Shaping a minibinder against a Bacillota acetyltransferase

An aspartate sits beside a tryptophan in a loop of this Bacillota acetyltransferase, offering a negative charge at a site that also holds lysines, an arginine and several nonpolar side chains. An 85-residue minibinder was modelled against that site, meeting it with two helices. Nothing was tested at the bench, so all structures and binding effects here are computed predictions.

Target sequence: MKIRNACKEDAQQLIAIYASYVEKTAITFEYQVPSLEEFEERIEKTKQKFPYLVAEEEGILQGYAYASVYYNHAAYDWTVELSIYIKEEARGKHIGSQLYASLERNLQEAGFVNLLVCIALPNNASLTFHKKHGYEQVAHFKKVGYKFDKWYDIVWMQKRLLD

Starting binder: GEYDSPYERRKRRRERRAELRRTRRFLRYWQRQLRDFRNAPGPRTEQTEKEERSIEEIIENKKRRIRELEEEDRRDNADGDDDDR

Modelled complex:
């Protein structure tokens, strides 16, 4: 298995991974699967400022992870939000751990300090995963996301790369 | 507008300097990534060439943006903005 920077040509396979999360879960609050062109543009825009990584095994993408802006203000220039999506049949194979290890290393090399994750509840798998990787819950917002005719809580988890 | 207050000029300068700092940081990061990529063992394939071109394009974009910001800084100084901090 290889972890590498994403390219826009990866978008077709990444949409297939992301689409199941959009259509079946509240793990993302996005309502519609983006088009191929929109997904390509998201990859290219994100790479201008942040690492965007894919896990590949013999040409087949198993998952991806990237960082994005937490809040557009200079005081937050050292803070990012992380996102990770793993192909369903690839879960439990340490792919998420390897993606996050590489993503965190790249972010540290780029000078970032604060890593934030926003998790819609319920999602015990994500909570357990992030706790094992050194993230701590720092906030709980009640009923702030709406999808599938339901309200969802979110939690924020944080890891600092310094201290 | 047509008329800049001293406050608005200082704010614009601070914001430009923050963007310049961020862009220089990202440029150094991607330059290290490119160096490490070129030095990595293994065969050169169509995929590795795509990855390399992608990094090179990002580097060129950052260099261009830095030049733009530096030119804006020179223009603001040439307009007689003496308020350095």
């Amino acid at each position: 298995m290889k972890i590498r920077n994403a390219c826009k040509e990866d978008a077709q396979q990444l949409i297939a991974i992301y689409a199941s999360y959009v259509e079946k879960t509240a793990i993302t609050f996005e309502y519609q699967v983006p088009s191929l062109e929109e997904f390509e543009e998201r990859i290219e825009k994100t790479k201008q400022k942040f690492p965007y990584l894919v896990a590949e095994e013999e040409g087949i993408l198993q998952g991806y992870a990237y960082a994005s802006v937490y809040y557009n203000h200079a005081a937050y220039d050292w803070t990012v939000e992380l996102s990770i999506y793993i192909k369903e049949e690839a879960r439990g194979k340490h792919i998420g751990s390897q993606l996050y290890a590489s993503l965190e290393r790249n972010l540290q090399e780029a000078g970032f300090v604060n890593l934030l994750v926003c998790i819609a509840l319920p999602n015990n798998a994500s909570l357990t995963f992030h706790k094992k990787h050194g993230y701590e819950q720092v906030a709980h917002f009640k009923k702030v996301g709406y999808k599938f005719d339901k309200w969802y809580d979110i939690v924020w988890m944080q890891k600092r790369l310094l201290d | 507008g047509e008329y800049d207050s001293p406050y608005e000029r200082r704010k614009r300068r601070r914001e430009r300097r923050a963007e310049l700092r961020r862009t220089r940081r990202f440029l150094r990061y991607w330059q290290r990534q490119l160096r490490d990529f070129r030095n990595a063992p293994g065969p050169r394939t169509e995929q590795t060439e795509k990855e390399e071109r992608s990094i090179e394009e990002i580097i060129e974009n950052k260099k261009r943006r830095i030049r733009e910001l530096e030119e804006e800084d020179r223009r603001d100084n040439a307009d007689g903005d003496d308020d350095d901090r």

Each mutant was compared with the baseline, the best design up to that point.

The first change was R22H, in the binder's first helix, where the arginine formed a salt bridge with target D77. It was predicted to diminish binding. The mutant could not be placed reliably, probably because a shorter, mostly neutral histidine is a poor partner for aspartate.

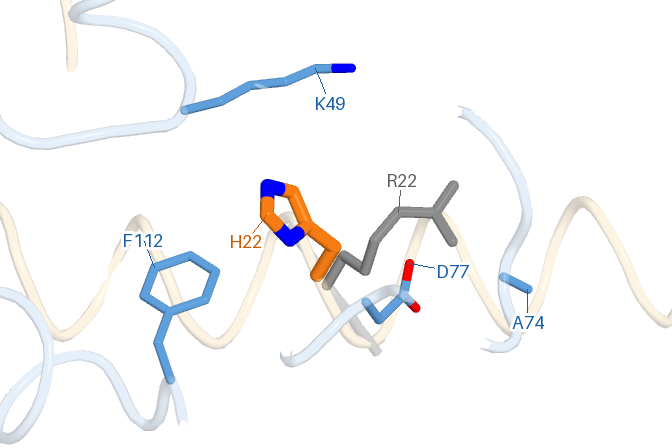
R22H near target D77 and F112, with the old side chain gray, the new one orange and target residues blue. Here and below, any dashes link polar atoms that lie close in one sampled model; the description keeps to bonds found in a majority of the models.

Y29H altered a first-helix tyrosine that hydrogen-bonded to target N106 and lay against N106, E109 and A110. Predicted affinity was much lower. No dependable pose emerged, suggesting that the smaller ring could not supply the same reach and surface.

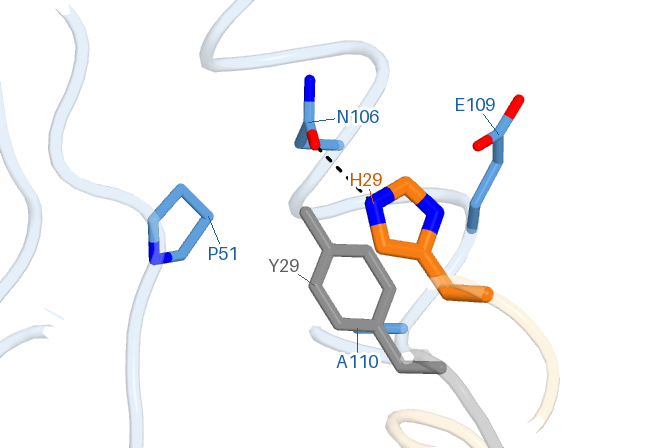
Y29H beside target N106, E109 and A110.

On the second helix, E51Q neutralized a glutamate that paired with target K2 and R4. This was predicted to be damaging, and the binder's position became uncertain. Glutamine has nearly the same shape, which points to the charge as important.

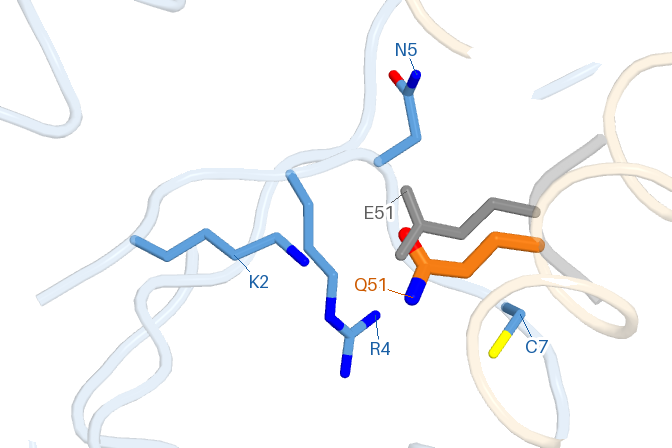
E51Q with target K2 and R4.

K62L replaced a second-helix lysine that rested on target Q48 and hydrogen-bonded to its backbone. It was predicted to boost binding greatly. Leucine only grazed Q48, but binder I58 gained contact with that residue, and binder F26 traded target F112 for P51 and A110. Releasing the lysine's hold may have let the binder seat better, although its R22 lost some packing. This mutant became the baseline.

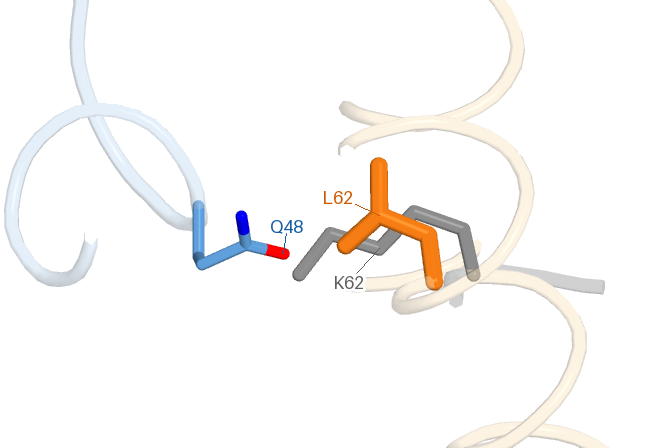
K62L next to target Q48.

Q47G removed a second-helix side chain that brushed target R4 and C7. Predicted affinity was far lower. Glycine made no lasting contact, and binder E51 lost its salt bridge to target R4. Glycine's flexibility may have loosened this part of the helix.

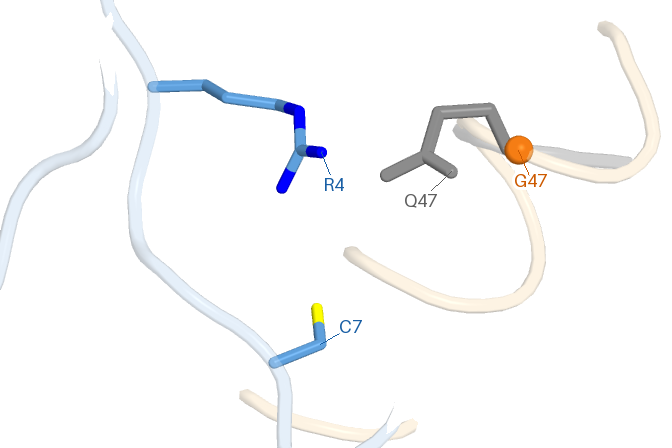
Q47G with target R4 and C7.

I58Y put an aromatic ring on the second helix where isoleucine nestled against target K47 and Q48. The change was predicted to be very damaging. The complex had no convincing arrangement, perhaps because tyrosine was too bulky for the space.

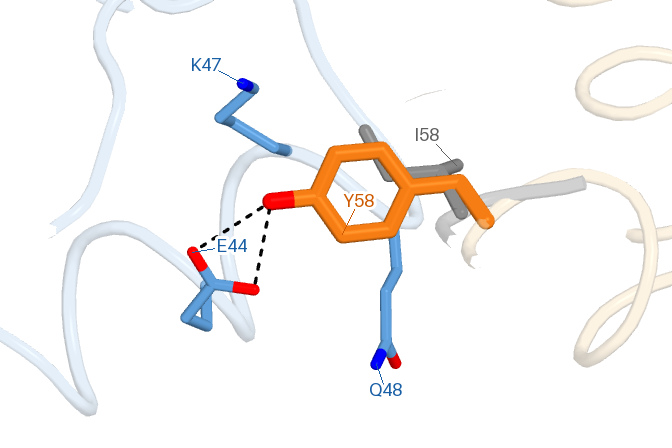
I58Y near target E44, K47 and Q48.

E51P replaced the glutamate that bridged to target K2 and R4 and now also touched C7. It was predicted to diminish binding sharply, leaving no reliable pose. Proline removes the charge and tends to disrupt helices, and either could have contributed.

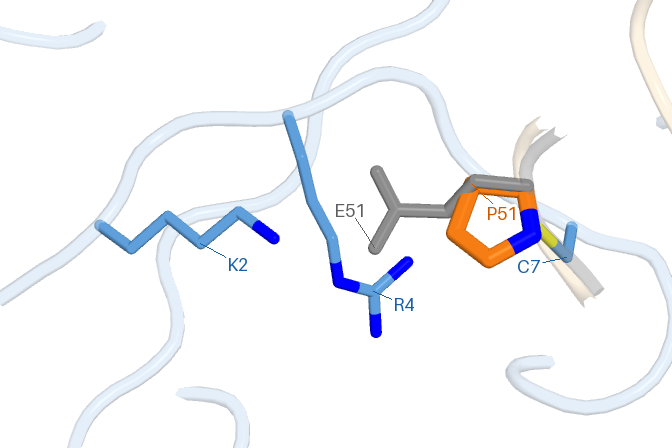
E51P laid onto the earlier design's pose, with target K2, R4 and C7.

F26D and E51M came together. The first-helix phenylalanine lay against target Q48, K49, F50, P51 and A110, while the glutamate held its salt bridges. Predicted affinity was much lower, and the placement was unresolved. Putting a charge into a largely nonpolar contact and removing one from an ion pair both seem costly, but their effects could not be separated.

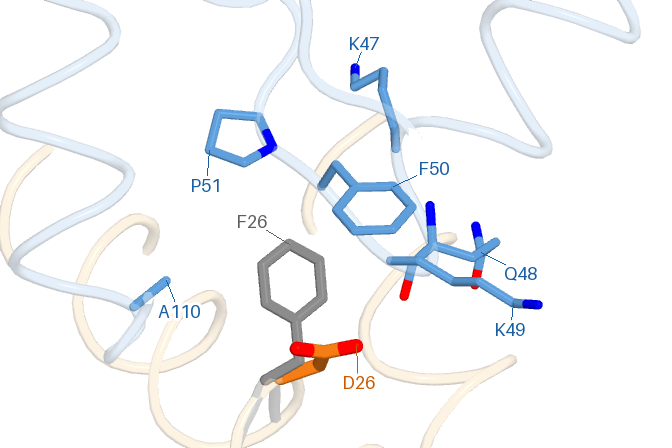
F26D laid onto the earlier design's pose, among target K49, F50, P51 and A110.

Another mutant combined E51M with K50Y, replacing both that glutamate and the neighboring binder lysine, which leaned on target E9. The pair was predicted to be highly damaging. There was no trustworthy pose to inspect. Losing the glutamate's charge was again a plausible cause, leaving the tyrosine's role unknown.

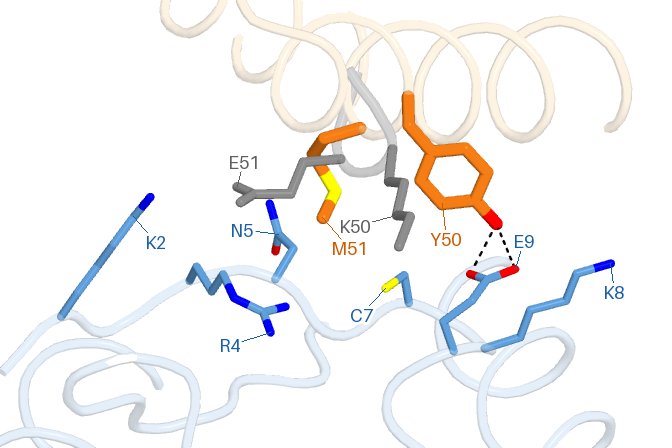
E51M and K50Y near target K2, R4 and E9.

R22H returned alongside Q47N. The arginine paired with target D77, and the glutamine lightly touched target R4 and C7. Predicted affinity was far lower. Histidine lay against target F112 with no salt bridge, asparagine found no stable partner, and binder I58 left target Q48. Since R22H alone had been unfavorable, the missing ion pair probably accounted for part of the loss.

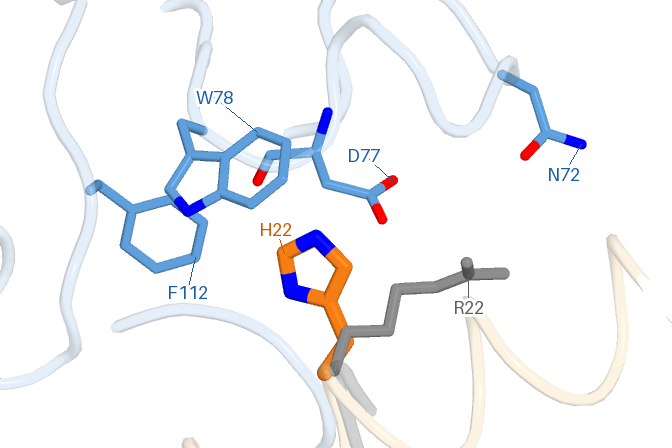
R22H with target D77, W78 and F112.

Y29I and W30F changed adjacent rings on the first helix. The tyrosine hydrogen-bonded to target N106, and the tryptophan touched target N5 and K47, bonding to the latter's backbone. Together they were predicted to diminish binding severely, and the binder found no clear position. Neither new side chain can form those hydrogen bonds, though either change might have dominated.

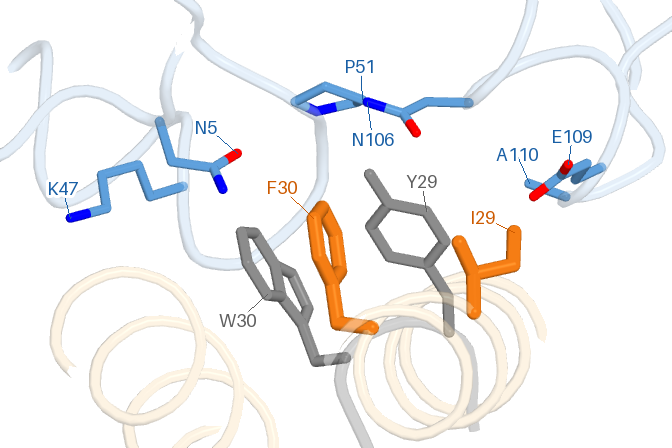
Y29I and W30F with target N5, K47 and N106.

L62H replaced the leucine that skimmed target Q48. It was predicted to be very damaging. Histidine restored the packing and backbone hydrogen bond that lysine had made, while binder F26 returned to target F112 and lost Q48, P51 and A110. Both polar residues thus seemed to gain a local bond at the expense of a better fit elsewhere.

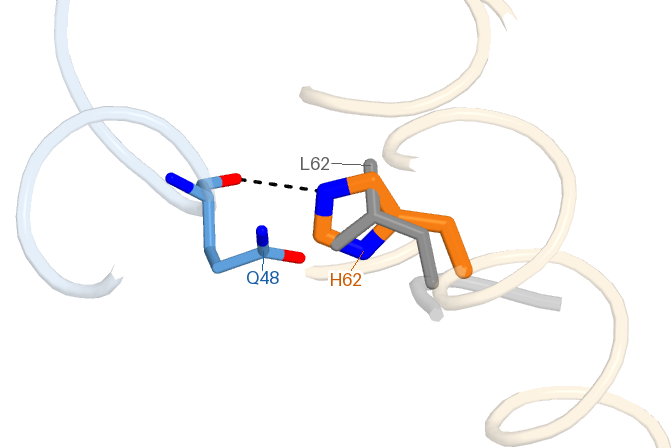
L62H beside target Q48.

F26M and K50R changed one residue on each helix: the phenylalanine spanning target Q48 to P51 and A110, and the lysine resting on target E9. The pair was predicted to be advantageous and was carried into the baseline. Methionine kept only target K49 and F50, and arginine stayed on E9. Elsewhere, binder R22 settled against target D77, binder R25 reached target F112, and binder Q33 moved its hydrogen bond from target N106 to N5. A flexible methionine may have let the first helix adjust, but neither change was tried alone.

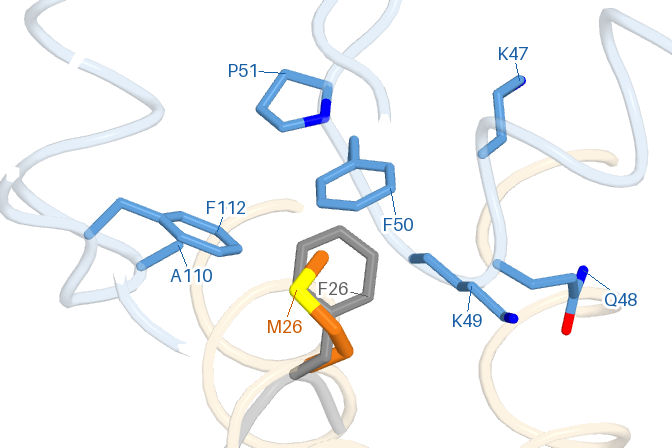
F26M among target K49, F50, P51, A110 and F112.

R21S shortened a first-helix arginine that formed a salt bridge with target D77 and lay against W78. It was predicted to be tolerated, with binding about the same, and was not kept. Serine had no persistent contact, and binder R22, R25 and M26 each lost some packing. The contacts do not explain why this cost so little, though R22 still supplied a charged partner for target D77.

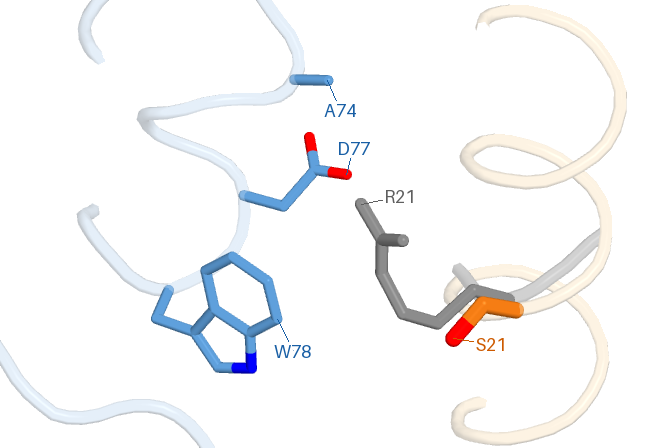
R21S near target A74, D77 and W78.

R25W and M26W placed two tryptophans on the first helix. The arginine had bonded to the backbone of target D77 and touched A110 and F112, while the methionine rested on target K49 and F50. Predicted affinity was much lower. No credible placement emerged, possibly because one or both large rings crowded the interface.

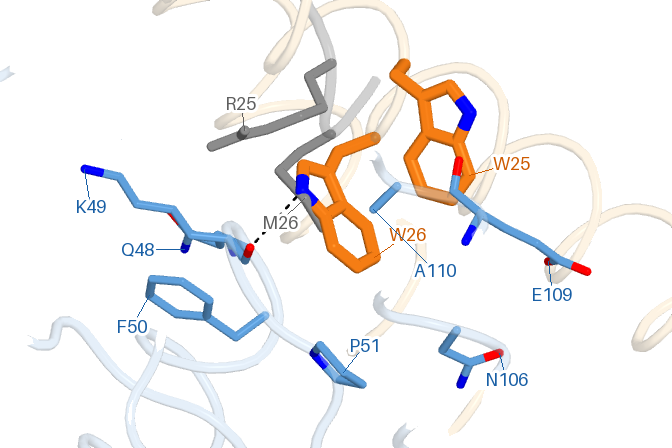
R25W and M26W with target K49, F50, P51 and A110.

Q47Y replaced the second-helix glutamine that just reached target R4, C7 and E56. It was predicted to diminish binding greatly. Tyrosine grazed target E56 and G59, and binder E51 gained hydrogen bonds to target N5 as binder Q33 lost its own. These shifts offer no clear reason for so large a drop, but every replacement of this glutamine gave up the light contact with target R4 and C7.

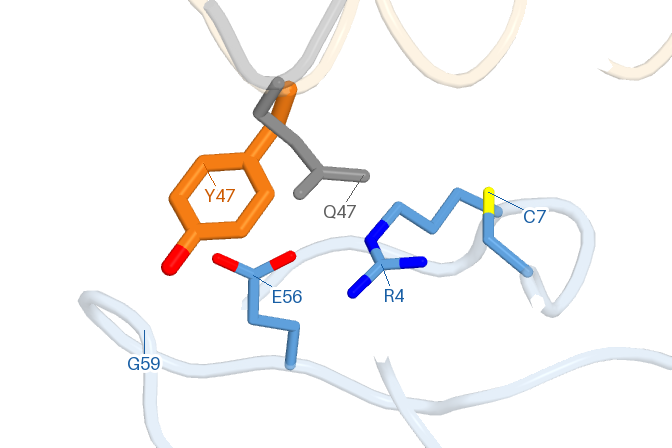
Q47Y near target R4, C7, E56 and G59.

E51D trimmed one carbon from the glutamate that paired with target K2 and lay against R4 and C7. This was predicted to be highly damaging, and the pose became uncertain. Aspartate keeps the charge, so reach probably mattered too, although its weaker preference for helices could have contributed.

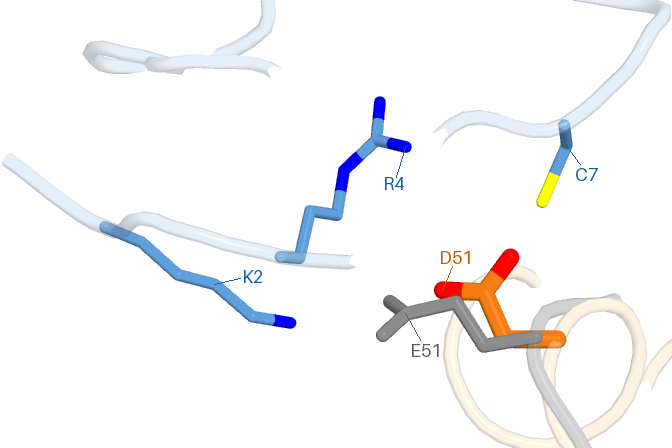
E51D laid onto the earlier design's pose, with target K2, R4 and C7.

R67A changed a second-helix arginine that had no sustained contact with the target. Predicted affinity was about the same, and the baseline stayed as it was. Alanine made no lasting contact either, as expected for a position outside the interface.

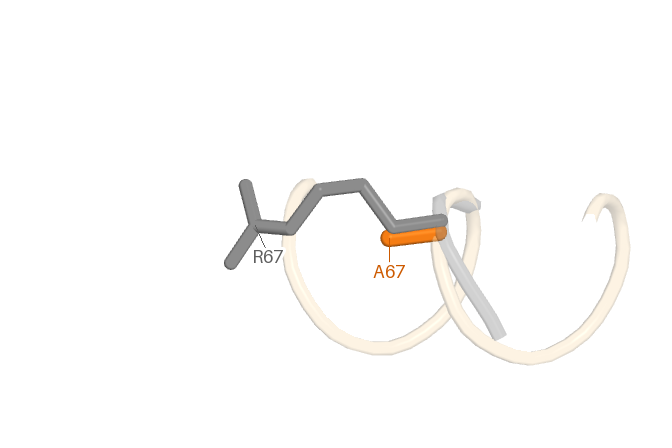
R67A, with no target residue close enough to be drawn.

The best design overall carried K62L, F26M and K50R. Its predicted affinity was far higher than that of the starting binder, and its interface was modelled with confidence.

Final binder: GEYDSPYERRKRRRERRAELRRTRRMLRYWQRQLRDFRNAPGPRTEQTEREERSIEEIIENLKRRIRELEEEDRRDNADGDDDDR

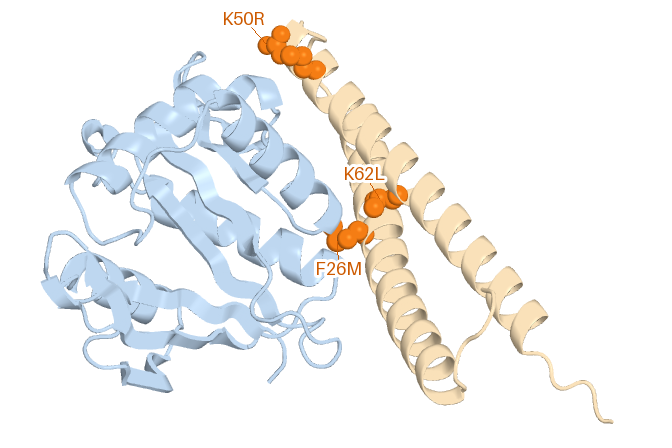
The whole final complex, with the target pale blue, the binder pale orange and the side chains changed by F26M, K50R and K62L as orange spheres.

The predictions favor a binder that answers the target's charges with side chains of the right length. That means arginine at binder position 22 for target D77, and glutamate at 51 beside target K2 and R4, where neither glutamine nor aspartate would do. A long positive residue at 50 suits target E9, whereas the binder's arginines at 21 and 67 each appear dispensable.

Between those charged contacts, the predictions favor a nonpolar residue at binder position 26, with methionine doing best in the company of R50, and tyrosine at 29 for target N106. They also support keeping binder I58 against target K47 and Q48, and binder Q47 despite its light touch. Binder R25 and W30 bond to the target's backbone and look worth retaining, though neither was changed alone. At binder position 62, leucine is preferred to a polar residue that bonds to target Q48. The models argue against extra aromatic bulk at the interface, glycine or proline in the second helix, and assuming that one more hydrogen bond will improve the whole fit.